The target is a helix-turn-helix domain-containing protein from Rhodobacterales.

Target sequence: MIADDYRSEQCSLMSLKPDSLLPPDVWQAMRKEAVGHRLALLRRAIGKTPSEMADSLGIERTYWSRFEKGRQGLSDSVAALLTVRYGVTLDFIMLGKWDKLPLDLAEKMRALPPE

Starting binder: MSPEERREKIRELRRAIRLYRRVQRARVRYLRETGDPDSDYGQQLYWALVLLNKRINEIIAELIASQ

In silico complex, binder last:
Amino acid sequence: MIADDYRSEQCSLMSLKPDSLLPPDVWQAMRKEAVGHRLALLRRAIGKTPSEMADSLGIERTYWSRFEKGRQGLSDSVAALLTVRYGVTLDFIMLGKWDKLPLDLAEKMRALPPE
Amino acid sequence: MSPEERREKIRELRRAIRLYRRVQRARVRYLRETGDPDSDYGQQLYWALVLLNKRINEIIAELIASQ
Repeated sequence: MIADDYRSEQCSLMSLKPDSLLPPDVWQAMRKEAVGHRLALLRRAIGKTPSEMADSLGIERTYWSRFEKGRQGLSDSVAALLTVRYGVTLDFIMLGKWDKLPLDLAEKMRALPPE
Repeated sequence: MSPEERREKIRELRRAIRLYRRVQRARVRYLRETGDPDSDYGQQLYWALVLLNKRINEIIAELIASQ
């Protein structure tokens, strides 16, 4: 969708115009859809189905699927469990930054085929 | 840590604290006006505060460890 530049979208975005508070790439990385994509990558690297992942975290299966699809924002309690249980970092989950990930986890995620 | 590195860390700390305060004010205003913490913007402001707080504490720990 990067090629679409609708005039009506520009008008709507001007009323909500980009906040200079944070860089644009930070806003993009923190979108629910981007976070959800990285959560799916994490789950696949761990080797769990969505239902197994939800079970491991003590949440209903629909919540994990909603996180992955960007339909629901990740809660801070679930984010904390992910870091403690699997060694993933908040920088990776929220910003897509790989630099502090455990090496084994990073290698598994990089080796995954695209979906 | 060299004196130059320490000075750079202090400048980074001050910038991070200023940004934290700006994001915090934006979040308070947003929630007061909308009451919707679960929107994309609401969630992004929340996580920005979490990450900034983490970074601020990391810088403080590095400055303390270097004394």

All structures and outcomes here are computed predictions, not laboratory measurements.

What happens when the binder takes two changes, Val23→Ala in its first helix and Glu58→Asp in its second? Val23 packs against the target's Leu21, while Glu58 only grazes the target's Lys100. The mutant is predicted to bind worse than the starting design. Ala23 hardly reaches Leu21, Asp58 has no lasting partner, and the binder's Leu19 loses the target's Leu22. Thinner hydrophobic packing is a plausible cause, though the two changes cannot be separated.

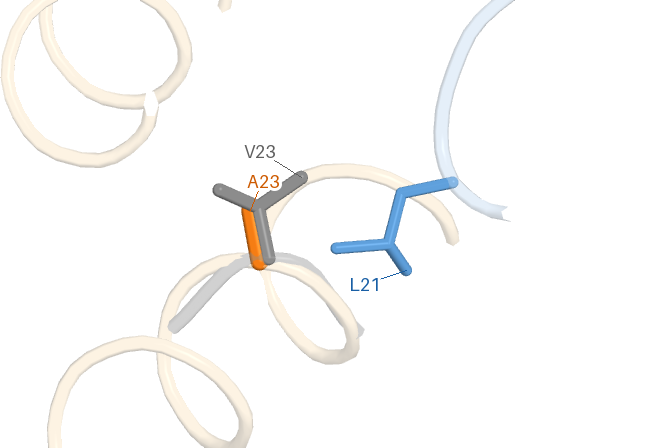
Val23→Ala beside the target's Leu21, with the old side chain in gray, the new one in orange and target residues in blue. Dashes in these pictures mark polar contacts in a single prediction; the text follows the consensus of the predictions, so the two can differ.

How does the binder respond to Tyr41→His, where the second helix rests on the target's Trp27? Predicted binding stays about the same, so the starting design is kept. Histidine also packs on Trp27, suggesting that a smaller ring can do this job.

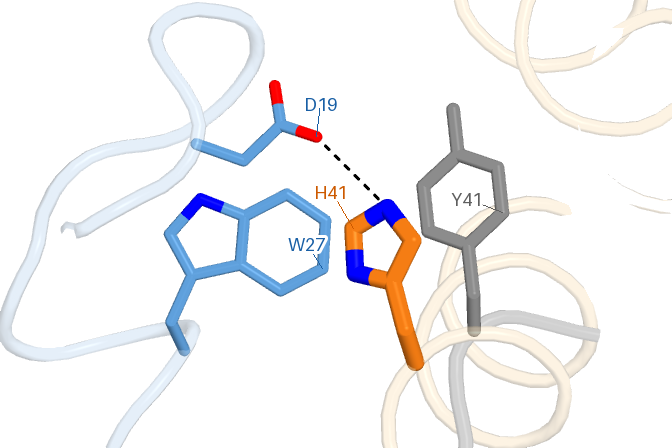
Tyr41→His with the target's Asp19 and Trp27.

What about Glu58→Leu, which replaces the binder's acid at the fringe of the target's Lys100 with a hydrophobic side chain? This mutant is predicted to bind about as well as the start. Leu58 makes no steady contact with the target, and the position seems to contribute little.

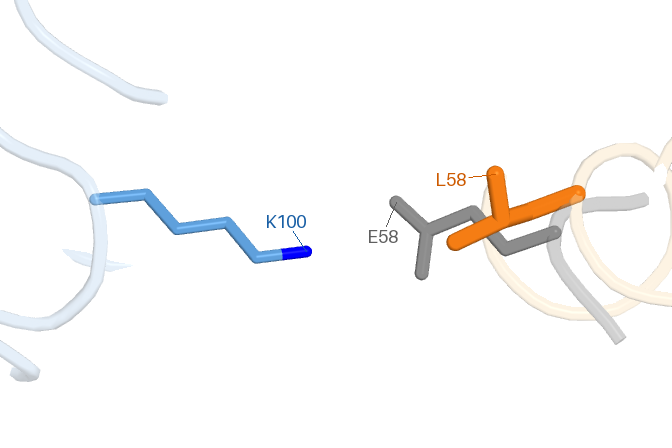
Glu58→Leu near the target's Lys100.

What does Gln44→Asp do in the second helix? The binder's glutamine hydrogen-bonds to the backbone of the target's Trp27 and packs against Trp27 and Met30. The mutant is predicted to bind far worse, with no reliable placement on the target. Aspartate is shorter and cannot normally donate a hydrogen bond from its side chain, so it probably gives up both roles while bringing a charge close to nonpolar groups.

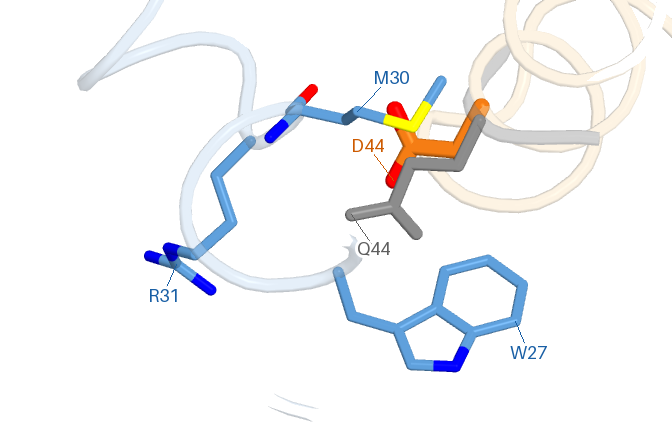
Gln44→Asp overlaid on the earlier pose, with the target's Trp27, Met30 and Arg31.

The binder's Tyr46 packs on the target's Asp76 and hydrogen-bonds to it, so what follows from Tyr46→Lys? Predicted binding is essentially unchanged, and the change is not kept. Lysine packs on Asp76, forms a salt bridge with it and hydrogen-bonds to the target's Leu74 backbone. The binder's Asp40 and Gln43 also gain contacts, while its Leu19 loses one. One workable polar pairing seems to have been traded for another.

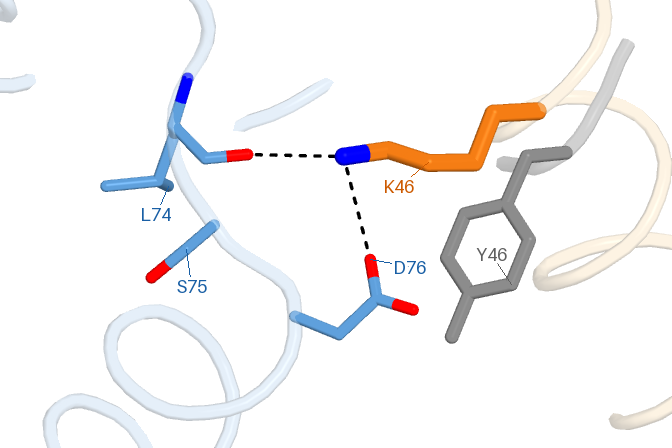
Tyr46→Lys with the target's Leu74, Ser75 and Asp76.

Next door, what is the effect of Trp47→Ser? The binder's tryptophan lies against the target's Ser75, Asp76, Ala79 and Met94. With serine, the design is predicted to bind far worse, and its position on the target becomes uncertain. A small polar side chain presumably leaves empty the space that the broad indole ring fills.

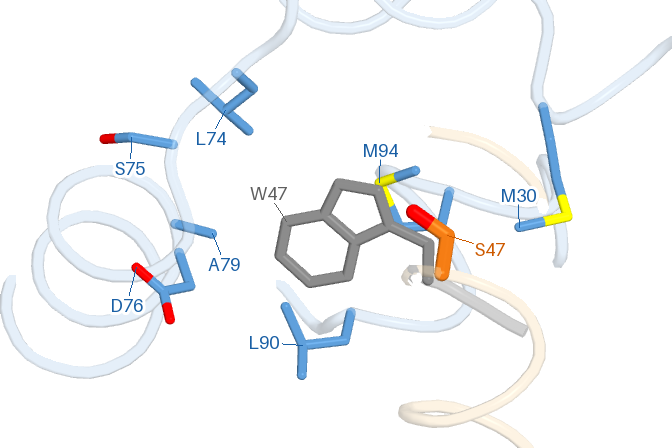
Trp47→Ser overlaid on the earlier pose, with target residues including Ser75, Asp76, Ala79 and Met94.

What if the binder's valine on the target's Leu21 grows, through Val23→Phe? The mutant is predicted to bind worse. Yet the ring touches more of the target, reaching Leu21, Leu22 and Trp27, and the binder's Asp40 gains a hydrogen bond to the Lys32 backbone. The binder's Leu19 lets go of the target's Leu22, but that also happens with Tyr46→Lys at no evident cost. The contacts leave the result unexplained, although valine may simply be a better size.

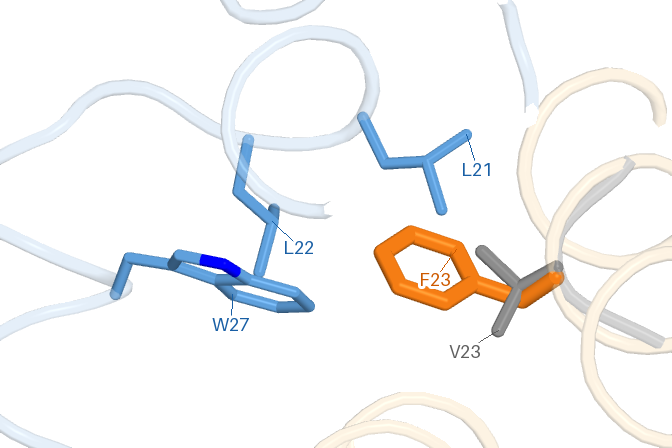
Val23→Phe with the target's Leu21, Leu22 and Trp27.

How does Tyr41→His fare alongside Ala48→Tyr? The binder's Tyr41 sits on the target's Trp27, and its Ala48 just brushes the target's Leu22 and Met30. The pair is predicted to bind worse. His41 packs on Pro18 and Trp27, Tyr48 spreads across the target's Tyr6, Leu22, Val26 and Met30, and the binder's Arg55 comes near the like-charged Lys100. Since His41 alone makes little difference, suspicion falls on Tyr48, which may be too bulky for a close approach.

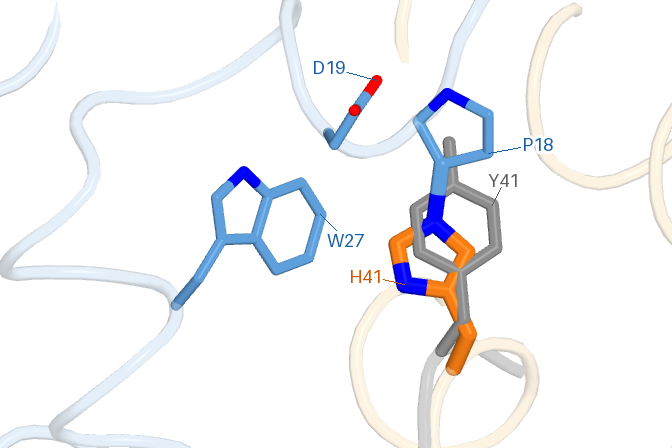
Tyr41→His in the double mutant, with the target's Pro18, Asp19 and Trp27.

In the binder's loop, Asp38 makes a backbone hydrogen bond with the target's Lys32, so what comes of Asp38→Glu? The mutant is predicted to bind much as the start does. Glu38 has no persistent contact with the target, which suggests that this hydrogen bond is dispensable.

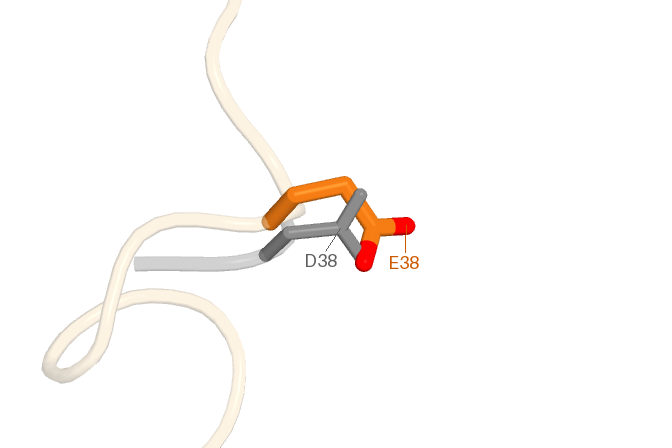
Asp38→Glu, with no target residue close enough to be drawn.

What do Arg22→Leu and Leu51→Ile do together? On the first helix, the binder's Arg22 packs on the target's Leu21; on the second, Leu51 packs on the target's Leu90 and Leu95. This mutant is predicted to bind far worse, and no dependable pose emerges. Isoleucine branches nearer the backbone and may fit poorly where leucine sits, but either change, or both, could be responsible.

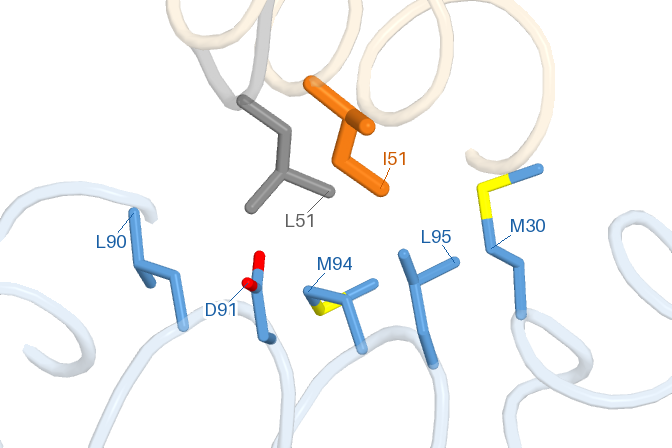
Leu51→Ile with target residues including Leu90, Met94 and Leu95.

What happens with Leu45→Asp, at another binder position that packs against the target's Trp27? Here the design is predicted to bind far worse, and the model cannot dock it with confidence. Aspartate likely removes hydrophobic packing and puts a charge where it is costly to shed water.

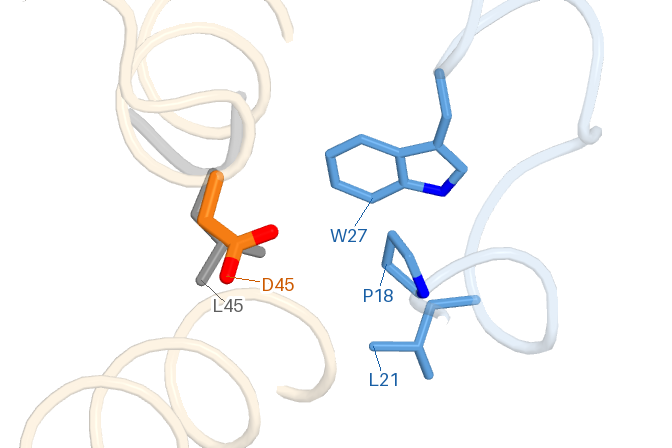
Leu45→Asp with the target's Pro18, Leu21 and Trp27.

How about Arg22→Asn, which shortens and neutralizes the binder's arginine lying on the target's Leu21? The mutant is predicted to bind better and becomes the best design so far. Asn22 makes only glancing contact with Leu21, while the binder's Ala26 now packs there, and its Arg55 approaches the target's positive Lys100. Removing the long side chain may let the first helix settle differently, though the contacts give no clear explanation.

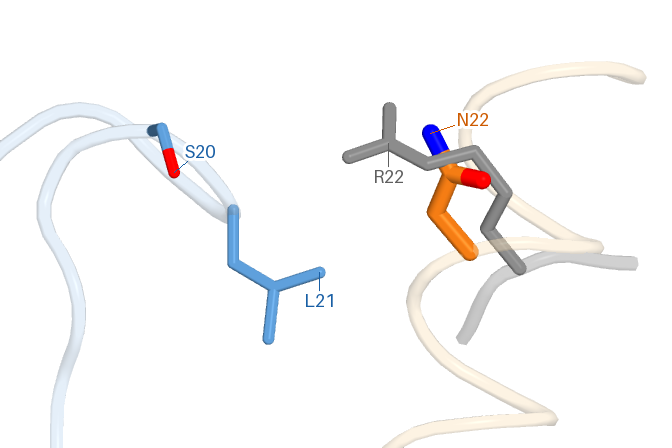
Arg22→Asn with the target's Ser20 and Leu21.

With Asn22 carried forward, what does Ala48→Asp bring? The binder's alanine lightly touches the target's Leu22 and Met30. The mutant is predicted to bind far worse than the best design so far and has no trustworthy pose. Taken with the tyrosine result, this suggests a tight, nonpolar spot that suits neither charge nor bulk.

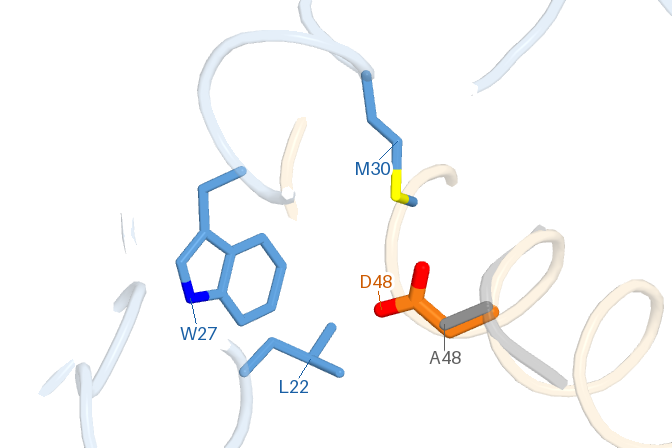
Ala48→Asp overlaid on the earlier pose, with the target's Leu22, Trp27 and Met30.

What about Gln43→Phe in the second helix, where the binder's glutamine only skims the target's Lys32 and Gly73? This mutant is predicted to bind far better, making it the best design so far. The ring packs against the target's Lys32, Val35, Gly73, Leu74 and Met94, apparently filling a largely nonpolar pocket that glutamine leaves unused. The pose shifts as well. The binder's Asp40 moves its salt bridge from Lys32 to Arg31, packs on Arg31 and hydrogen-bonds to the Lys32 backbone. Its Ala26 leaves Leu21, and its Arg55 draws away from Lys100.

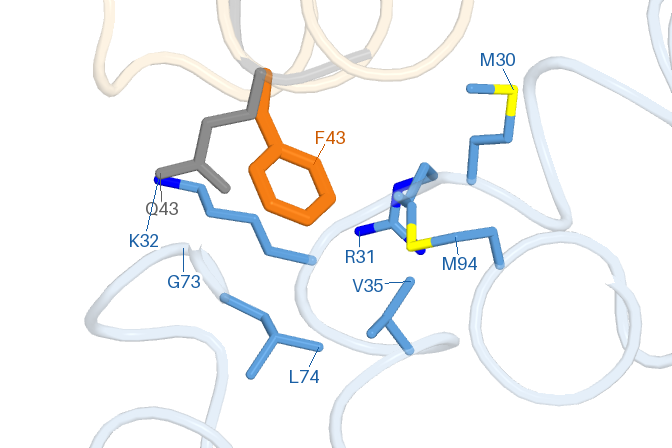
Gln43→Phe with the target's Lys32, Val35, Gly73, Leu74 and Met94 among the residues drawn.

In the design carrying Asn22 and Phe43, what is the effect of Arg15→Gln, at a first-helix position with no steady hold on the target? The predicted binding is about level with the best design so far, so arginine stays. Gln15 finds no regular partner either, which probably explains the indifference.

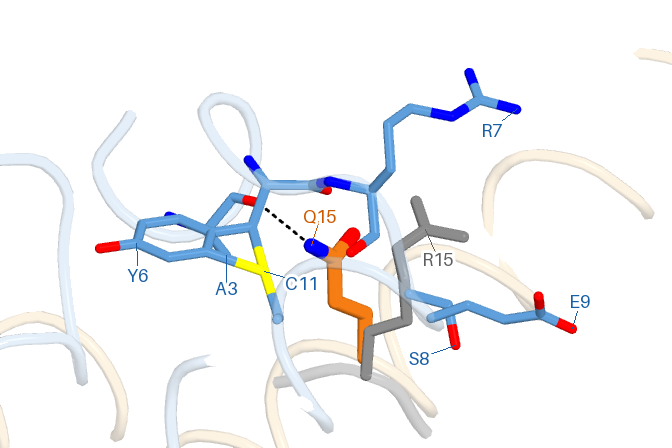
Arg15→Gln with target residues including Ala3, Tyr6, Arg7 and Glu9.

What happens when Tyr41→Thr is combined with Gln44→Arg? In the current pose, the binder's Tyr41 packs on the target's Pro18 and hydrogen-bonds to the Leu16 backbone. Gln44 still packs on Trp27 and Met30 and hydrogen-bonds to the Trp27 backbone. The double mutant is predicted to bind better, and both changes are kept. Thr41 packs on Pro18 and Trp27, and the binder's Leu45 gains contact with both. Arg44 preserves glutamine's interactions and adds packing on the target's Arg31 despite their like charges. Meanwhile, the binder's Asp40 loses its salt bridge to Arg31, and its Trp47 leaves Ser75. Closer packing around Trp27 may outweigh these costs, but neither change can be credited alone.

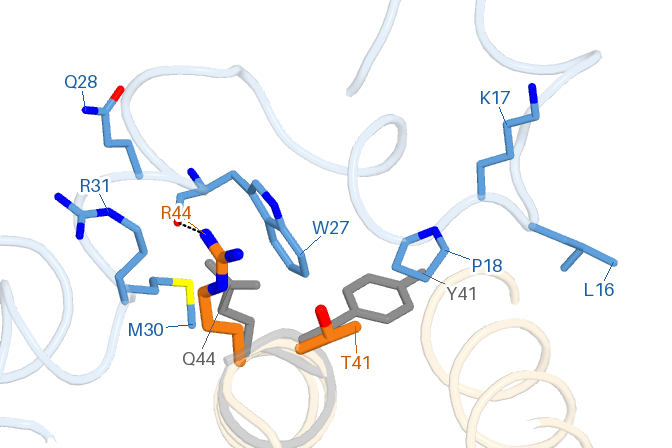
Gln44→Arg and Tyr41→Thr with target residues including Leu16, Pro18, Trp27, Met30 and Arg31.

This mutant is the best design overall, carrying Arg22→Asn, Tyr41→Thr, Gln43→Phe and Gln44→Arg. It is predicted to bind far better than the start, and its interface is modelled with confidence.

Final binder: MSPEERREKIRELRRAIRLYRNVQRARVRYLRETGDPDSDTGFRLYWALVLLNKRINEIIAELIASQ

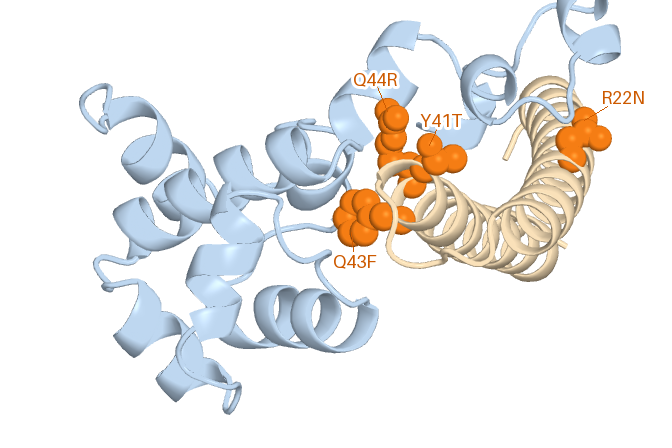
The final complex, with the target in pale blue, the binder in pale orange and the side chains that differ from the start as orange spheres.

What, then, does this target want from a binder? The predictions favor an interface carried mainly by the second helix, with large aromatic side chains at two positions. Phe43 fills the space by the target's Val35, Leu74 and Met94, and Trp47 covers Asp76, Ala79, Leu90 and Met94. Around the target's Trp27, they favor a hydrophobic leucine at binder position 45 and a long hydrogen-bond donor, glutamine or arginine, at 44. Position 48 does best as a small alanine. Leu51, against the target's Ile2, Leu90, Met94 and Leu95, seems worth keeping, although it is never changed alone.

On the binder's first helix, the predictions favor asparagine over arginine at 22 and a medium-sized valine at 23, against the target's Leu21. Position 41 accepts tyrosine, histidine or, alongside Arg44, threonine, and position 46 can meet the target's Asp76 with tyrosine or lysine. Positions 15, 38 and 58 tolerate the single changes tried. The choices to avoid are aspartate at 44, 45 or 48, serine in place of Trp47, and large rings at 23 or, probably, 48, where touching more of the target comes with worse predicted binding.